Biochemist: Which surface of the target does this antibody Fv cover?

Structural biologist: A patch of loops, with a little strand, on the G8 domain of Dictyostelium discoideum protein DDB_G0287365. Every structure and binding outcome here is computed, not measured.

Biochemist: The target sequence is: KSWKKLKLPIKGESINITTPILMDIKPPDLDVIRIFDKGMLVWKHINNLELRVKAILIYDGGQLIIGSEQCKFKYKATITLIGDSIYTEINQTINGNEYGQKVIGIDNGGTIELHSEVTKTTWTKLIS

The starting heavy chain (HC) and light chain (LC) are: VH: QVQLQQSGPRLVRPSQTLSLTCAISGDSISGDLVSWSWIRQSPSRGLEWLGRTLFSGGPDNDYAVSVKSRITVNPDTSRNQFTLQLNSVTPEDTALYYCARLDRLHRYFDIWGQGTLVTVSS VL: QSALTQPASVSGSPGQSITISCTGTSSDIGRYNAVSWYQQHPDKAPKVLLYEVNKRASGVSSRFSGSKSGNTASLTISGLQAEDQADYHCSSKGSSYTWVFGGGTKLTVL

The predicted pose of the binder on its target:
């Protein structure tokens, strides 16, 4: 399901991904993305897609996918964890487990798949 | 108010198909944070989750292993309802059948239908 | 997948506290914090009391509390009242997008 064809989230929104979503456009800066149950966030194979978000939480069957073993990702993909890191953010929790503030948290049943054609991977920067 | 109203026959003969309908009011069957389940109850087995239908980029289903070969749960978006079909029933399928809404975020059944007692006998 | 094990019955006197156990496996209760508890009076559908182990559903008295240790979840009812006499069921998320229930516990208030 193409993100361009959906109602886009607004800046600062927290969103729940409960269905397969193809990230084919850069979304606005987001708060927390939760990917669970049948949810899946897949990077389209295009260059310079960036996701800027305070946290990504993946659990209970949720998946985050950039490339696959059969179709490796050959472009630049960037995940940037944003927000003030020290004393204005609350800790992220999944199933009662605390993960900190600026995280990509993966709990039981969550999956992250990163398959690059080149060994260099995307990088994440913290913005205060 | 969200309500689930069940309907269907109360007596089914062995080897036939058990068919029940759950009509939804006050919510949409295609909601993205809910799924729709059938759960049955008998004195010997207690509550038993049978399966669900949900919308996840299109209609999808999950079924309990114990009934997976015999069960189908079908949504009907035009009538805002979903059905249970359980094939090749035996007297062991005699039970009180409930439909229920699952909150997908918090993973519990928050709305239940009134229950339909189905007897499987000749 | 596994069924959850509950005692068949428990009893208590008004004003006392009682605890109902629910034991599963490392593939359900031990894996997810997705335990829920349901109260069922005779001839009624189950009504949710707790979800996510210890969170109370809307309108549920603080006399109902929950906990989990390893593969065992517990429902505690404090200040037992006559209207608490009912069947109690536990449930958990299971593997492969399934759900499992306990066999139920009949609570008698003496």
């Amino acid at each position: 399901k193409s993100w361009k064809k959906l109602k886009l989230p607004i800046k600062g929104e927290s969103i729940n991904i409960t269905t397969p979503i193809l990230m084919d456009i850069k979304p606005p800066d987001l708060d927390v993305i939760r990917i669970f149950d049948k949810g899946m966030l897949v990077w389209k194979h295009i260059n310079n897609l960036e996701l800027r978000v305070k946290a990504i939480l993946i659990y209970d069957g949720g998946q985050l996918i950039i490339g696959s073993e059969q179709c490796k990702f050959k472009y630049k993909a960037t995940i940037t964890l944003i927000g003030d890191s020290i004393y204005t953010e609350i800790n992220q929790t999944i199933n009662g487990n605390e993960y900190g503030q600026k995280v990509i948290g993966i709990d039981n049943g969550g999956t992250i798949e990163l398959h690059s054609e080149v060994t260099k991977t995307t990088w994440t920067k913290l913005i205060s | 108010q969200v309500q689930l109203q069940q309907s269907g026959p109360r007596l089914v003969r062995p080897s036939q198909t058990l068919s029940l309908t759950c009509a939804i009011s006050g919510d949409s069957i295609s909601g993205d944070l809910v799924s729709w389940s059938w759960i049955r109850q008998s004195p010997s087995r207690g509550l038993e989750w049978l399966g669900r239908t949900l919308f996840s980029g299109g209609p999808d289903n999950d079924y309990a292993v114990s009934v997976k070969s015999r069960i189908t749960v079908n949504p009907d978006t035009s009538r805002n309802q979903f059905t249970l079909q359980l094939n090749s029933v035996t007297p062991e399928d005699t039970a009180l059948y409930y439909c229920a809404r699952l909150d997908r975020l918090h993973r519990y059944f928050d709305i239940w239908g009134q229950g339909t007692l189905v007897t499987v006998s000749s | 997948q596994s069924a959850l094990t509950q005692p068949a019955s428990v009893s208590g006197s008004p004003g006392q506290s009682i605890t109902i156990s629910c034991t599963g496996t490392s593939s359900d209760i031990g894996r997810y914090n997705a335990v829920s508890w349901y109260q069922q009076h005779p001839d009624k559908a189950p009504k949710v009391l707790l979800y996510e182990v210890n969170k109370r559903a809307s309108g549920v008295s603080s006399r109902f509390s929950g906990s989990k240790s390893g593969n065992t979840a517990s429902l505690t009812i404090s200040g037992l009242q006559a209207e608490d006499q009912a069947d109690y069921h536990c449930s958990s998320k299971g593997s492969s997008y399934t759900w499992v229930f306990g066999g139920g516990t009949k609570l008698t208030v003496l």

Structural biologist: Numbering is sequential along each chain; residues without HC or LC belong to the target.

Biochemist: What do HC G57E and LC R31N do to the strength of the complex?

Structural biologist: Nothing notable is predicted, so the start remains our baseline. HC Glu57 trades glycine's backbone hydrogen bond to Thr19 for contact with Lys1. LC Asn31 meets Asn108 just as arginine does.

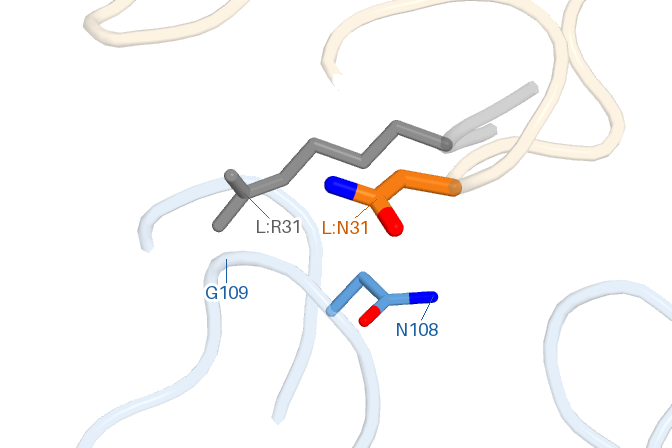
LC R31N beside target Asn108 and Gly109, with the old side chain gray, the new orange and target residues blue. The close-ups each come from a single predicted structure, whose polar contacts are dashed; a bond that most other predictions lack is treated as absent in the text.

Biochemist: Do LC N54K and A57S reduce affinity?

Structural biologist: No, predicted affinity seems steady. Neither position touches the target consistently, before or after.

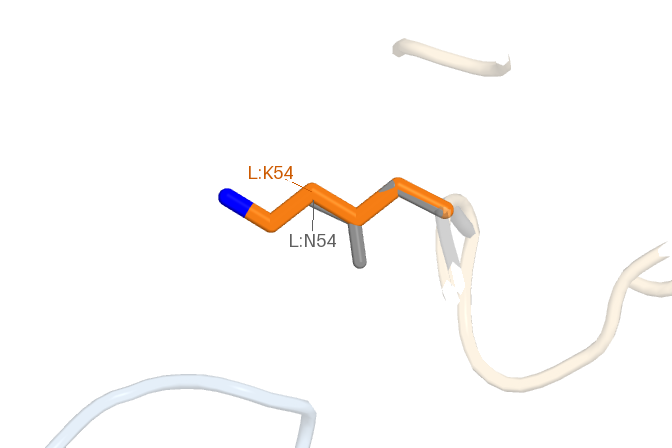
LC N54K, with no target residue close enough to draw.

Biochemist: Gain, loss or no change from HC D60E, R104H and L105Y with LC N33E?

Structural biologist: A slight predicted loss. The binder shifts, and HC Tyr105 hydrogen-bonds to Asn97, Tyr99 and Asp107. That apparently cannot offset losing the salt bridges from HC Asp60 to Lys38 and HC Arg104 to Asp37, plus LC Asn33's hold on Asn95.

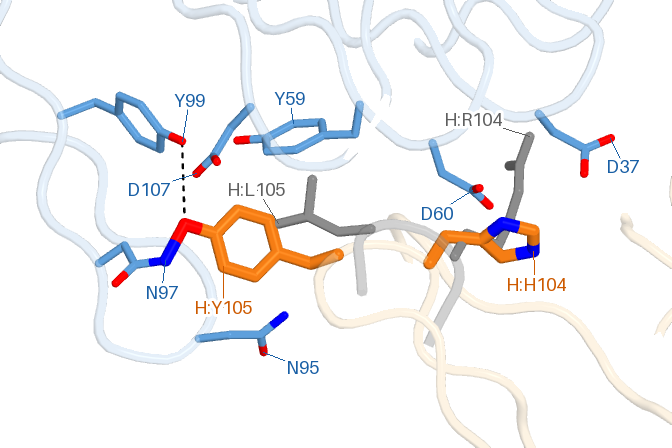
HC L105Y and R104H with target Asp37, Asp60, Asn97 and Tyr99, old binder overlaid on the new pose.

Biochemist: What would you expect from HC R104S with LC Y32H, N33L and Y97K?

Structural biologist: Much weaker binding is expected. No reliable arrangement emerges, so the new contacts are unknown. The original residues touch Thr18, Asp37, Lys38, Asp60, Gly61 and Asn95, so much of the interface is disturbed at once.

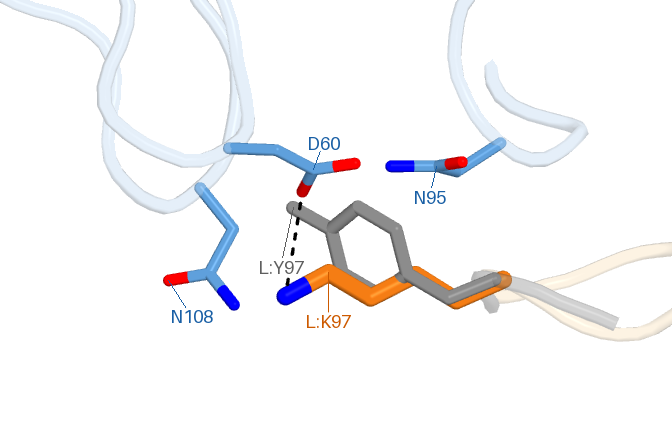
LC Y97K with target Asp60, Asn95 and Asn108, old binder overlaid on the new pose.

Biochemist: Summarise the binding consequence of HC L33S and S56V.

Structural biologist: Unaltered binding, as modelled. HC Leu33 only grazes the target, leaving little to lose. HC Val56 gives up serine's hydrogen bonds but still rests against Thr19 and Lys38, suggesting those bonds are dispensable.

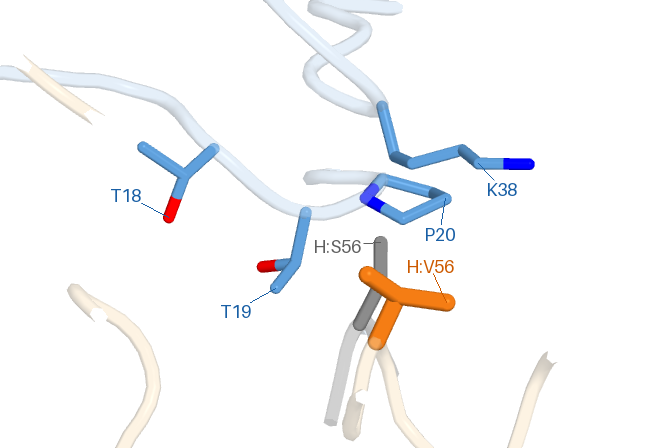
HC S56V beside target Thr18, Thr19 and Lys38.

Biochemist: Would one anticipate HC L33S, S56V, D60L and R107D binding less well than the baseline?

Structural biologist: Yes, weaker binding is predicted. The first two changes are neutral together, which implicates the others. HC Leu60 cannot form the salt bridge to Lys38, and HC Asp107 loses arginine's bridge to Asp60 and hydrogen bond to Asn95.

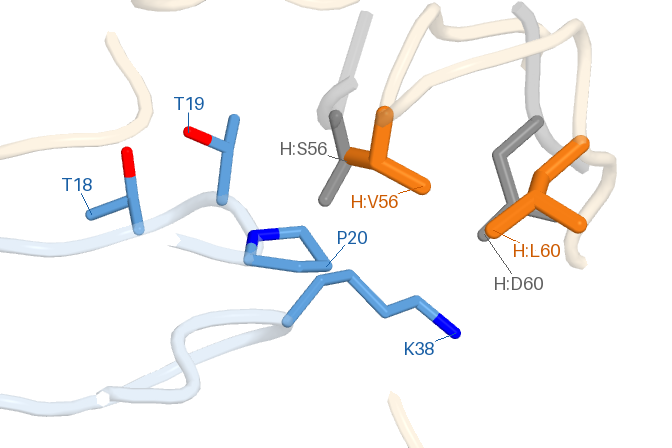
HC S56V and D60L near target Thr19 and Lys38.

Biochemist: What do HC S56V and LC Y97E do to the complex?

Structural biologist: They greatly weaken it in the prediction, leaving no dependable pose. Since HC S56V is tolerated earlier, suspicion falls on LC Y97E. Tyrosine lies against Asp37, Lys38 and Gly61; glutamate removes that ring and may repel Asp37.

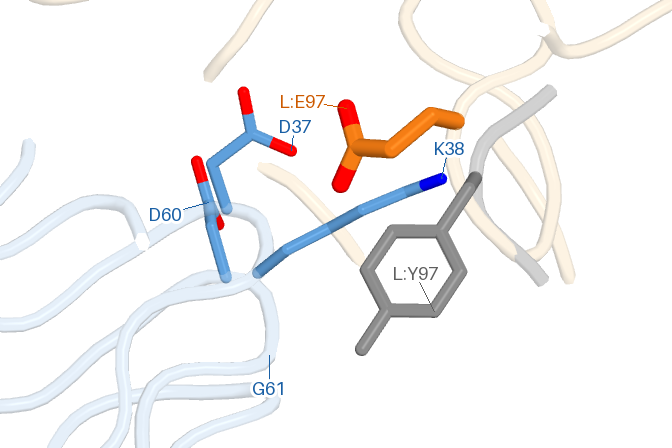
LC Y97E with target Asp37, Lys38, Asp60 and Gly61.

Biochemist: Do HC D32S and LC N33Y reduce affinity?

Structural biologist: No, computed affinity looks steady. HC Ser32 keeps the hydrogen bond to Thr18, which uses the binder's backbone. LC Tyr33 loses a hydrogen bond to Asn95 but still leans on it.

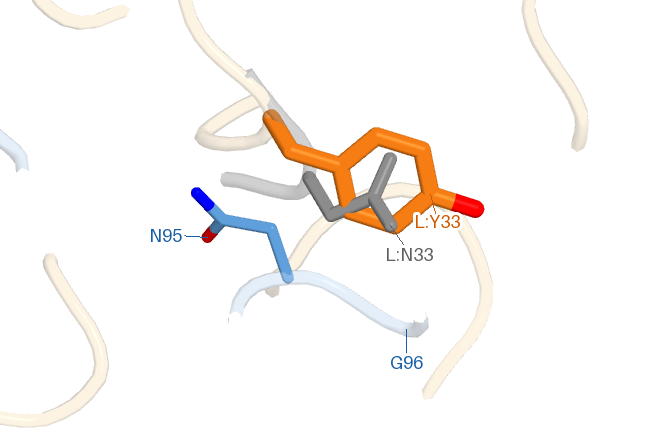
LC N33Y beside target Asn95 and Gly96.

Biochemist: Gain, loss or no change from HC L33S and L105K?

Structural biologist: No change is predicted. HC Ser33 stays marginal. HC Lys105 retains leucine's contact with Phe36, presumably through its hydrocarbon stem, although its positive charge sits near Arg34.

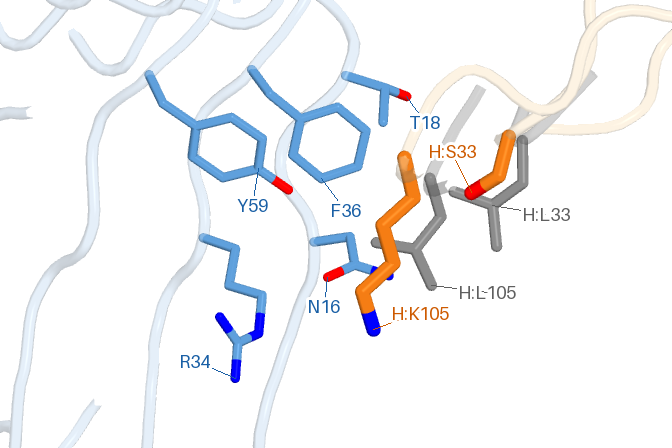
HC L105K and L33S with target Asn16, Arg34 and Phe36.

Biochemist: What would you expect from HC G57E and R104L?

Structural biologist: Expect stronger binding, probably; this candidate becomes the baseline. HC Glu57 reaches Lys1, and HC Leu104 stays against Thr18 while surrendering arginine's hydrogen bond there and its Asp37 salt bridge. Perhaps leucine is cheaper to bury, with HC Arg52 already pairing with Asp37, but neither change is tried alone.

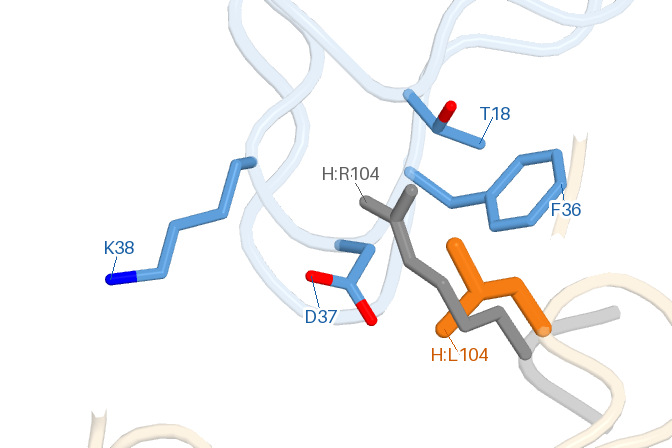
HC R104L among target Thr18, Phe36 and Asp37.

Biochemist: Summarise the consequence of HC L33N and R107Q.

Structural biologist: Sharply reduced binding is predicted, with no trustworthy placement. In the baseline, HC Leu33 touches Asn16 and HC Arg107 pairs with Asp60. Neutral glutamine cannot make that salt bridge, a plausible cause, though either change could contribute.

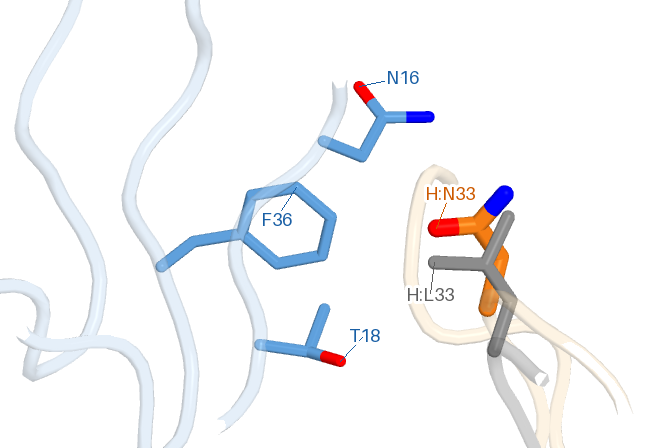
HC L33N with target Asn16, Thr18 and Phe36.

Biochemist: Would one anticipate HC E57G, L104R and H106R with LC S96V binding less well than the baseline?

Structural biologist: Yes, slightly weaker binding is expected. Both adopted changes are undone, and regaining the Asp37 salt bridge brings no net benefit. HC Arg106 finds no lasting partner, while LC Val96 merely brushes the target.

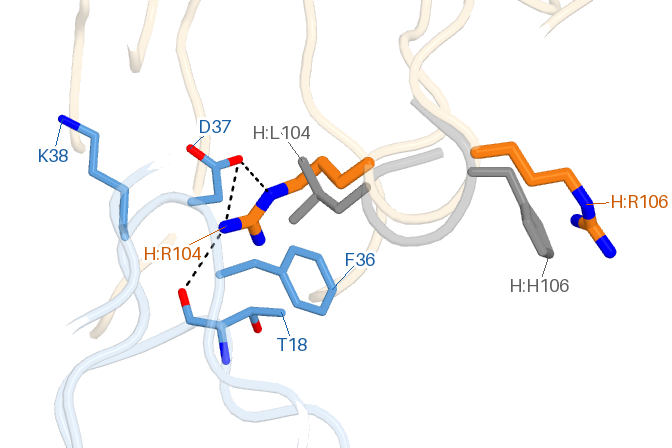
HC L104R and H106R with target Thr18 and Asp37.

Biochemist: What do HC L104Y and LC W99H do to the complex?

Structural biologist: They weaken it severely, as modelled, and the pose becomes uncertain. Tyrosine may be too bulky for leucine's place beside Thr18. LC Trp99 hardly reaches Asp37, but might support the binder's own loops.

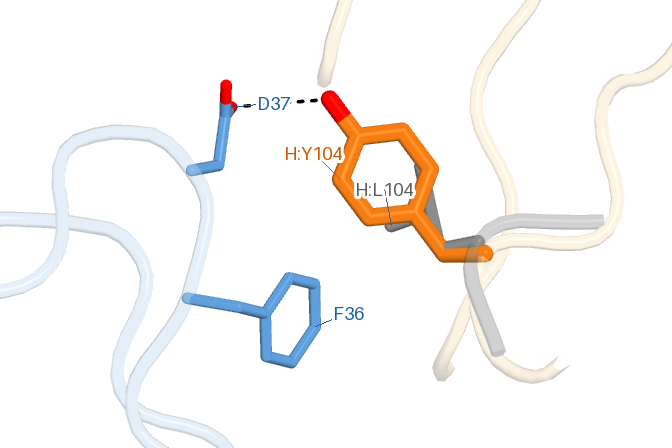
HC L104Y with target Phe36 and Asp37, old binder overlaid on the new pose.

Biochemist: Do HC R52W, S56Q and L105Y with LC N33Q reduce affinity?

Structural biologist: Yes, predicted affinity falls steeply, with no credible complex to inspect. Tryptophan cannot replace HC Arg52's salt bridge to Asp37, but the residues meeting Thr19, Phe36 and Asn95 change too, so the cause is unresolved.

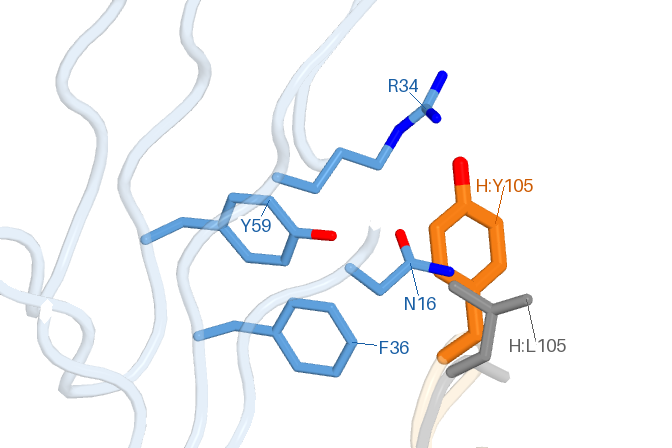
HC L105Y with target Asn16, Arg34, Phe36 and Tyr59.

Biochemist: Gain, loss or no change from HC L33N and L104I?

Structural biologist: A predicted loss. HC Asn33 loosens leucine's contact with Asn16, and HC Ile104 sits against Phe36 and Asp37 instead of Thr18. Either the added polarity or the different branching could be responsible.

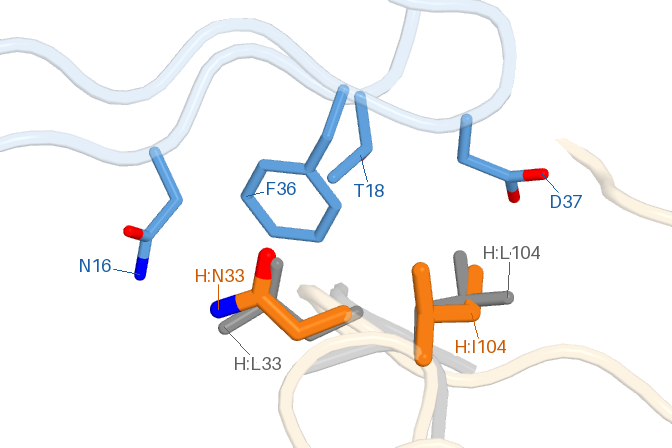
HC L104I and L33N with target Asn16, Thr18, Phe36 and Asp37.

Biochemist: What would you expect from HC L105F and LC R31N?

Structural biologist: Expect stronger binding, likely, and both enter the baseline. HC Phe105 spans Asn16, Arg34 and Phe36, where leucine covers only Phe36. LC Asn31 preserves the Asn108 contacts, so the broad ring is a plausible explanation, though not an isolated one.

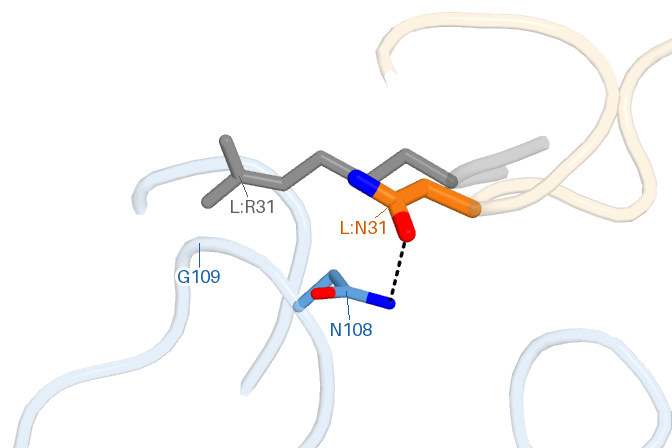
LC R31N beside target Asn108 and Gly109.

Biochemist: Summarise the consequence of HC L54F and F55Y with LC A57S and S96V.

Structural biologist: Slightly enhanced binding is predicted, and all four carry forward. HC Phe54 adds Thr18 and Thr19 to leucine's Lys38 contact, and LC Val96 newly meets Asp60. The other two make no consistent contact. The added coverage may just outweigh some packing lost by HC Leu104 and HC Arg107.

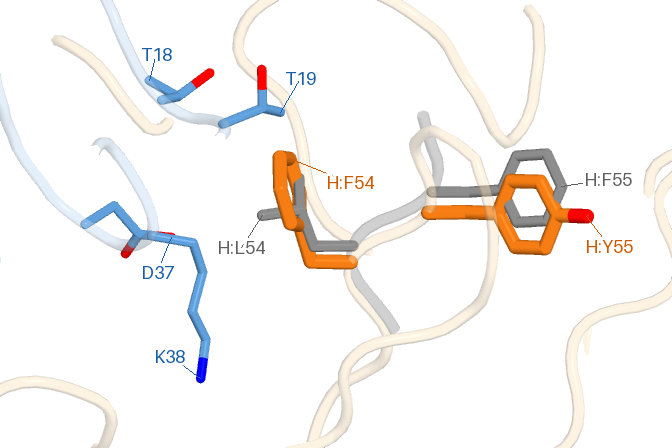
HC L54F and F55Y with target Thr18, Thr19 and Lys38.

Biochemist: Would one anticipate HC L33S and L104R with LC N31G and Y97E binding less well than the baseline?

Structural biologist: Yes, far weaker binding is predicted, with no convincing pose. LC Tyr97's ring and its hydrogen bond to Asp37's backbone are removed, along with side chains touching Asn16 and Asn108. Every candidate replacing that tyrosine fares very badly, though always alongside other changes.

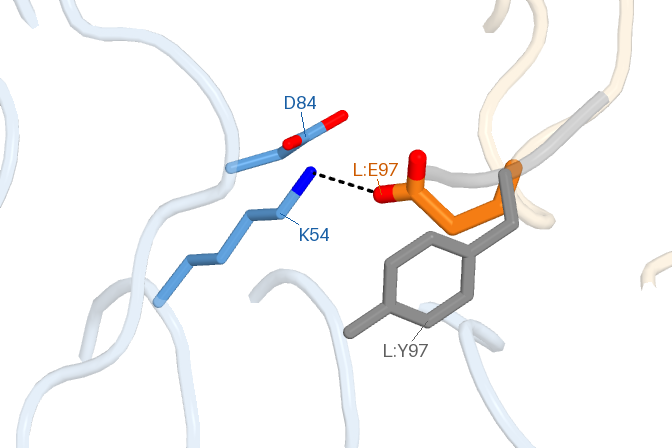
LC Y97E with target Lys54 and Asp84, old binder overlaid on the new pose.

Biochemist: Which candidate is best overall?

Structural biologist: The one carrying HC L54F, F55Y, G57E, R104L and L105F with LC R31N, A57S and S96V. It is predicted to bind far better than the start, with moderate confidence in its interface. Its sequence is: VH: QVQLQQSGPRLVRPSQTLSLTCAISGDSISGDLVSWSWIRQSPSRGLEWLGRTFYSEGPDNDYAVSVKSRITVNPDTSRNQFTLQLNSVTPEDTALYYCARLDLFHRYFDIWGQGTLVTVSS VL: QSALTQPASVSGSPGQSITISCTGTSSDIGNYNAVSWYQQHPDKAPKVLLYEVNKRSSGVSSRFSGSKSGNTASLTISGLQAEDQADYHCSSKGSVYTWVFGGGTKLTVL

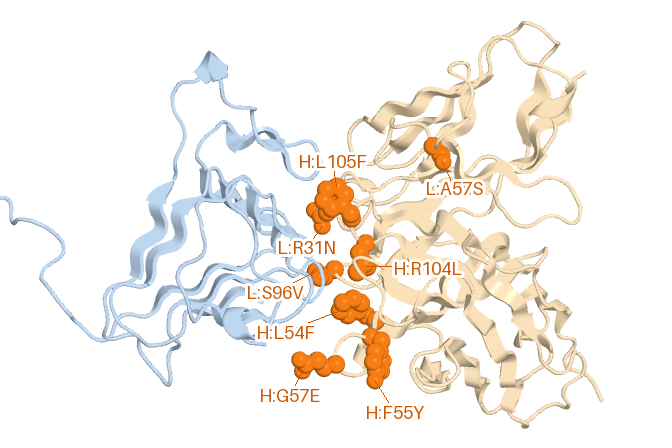
The final complex, target pale blue and binder pale orange, with side chains that differ from the start as orange spheres.

Biochemist: So what does this target want from a binder?

Structural biologist: The predictions favor complementary charges: HC Arg52 for Asp37, HC Asp60 and HC Asp62 for Lys38, and HC Arg107 for target Asp60. Around these they favor broad rings: LC Tyr97 over Asp37, Lys38 and Gly61, HC Phe105 across Asn16, Arg34 and Phe36, and, more tentatively, HC Phe54 against Thr18 and Thr19. Leucine appears preferable at HC 104, while the hydrogen bonds of HC Ser56 seem optional.

With the caution that changes come in groups, they argue against putting a charge at LC 97, removing the positive charge at HC 107, or placing asparagine at HC 33.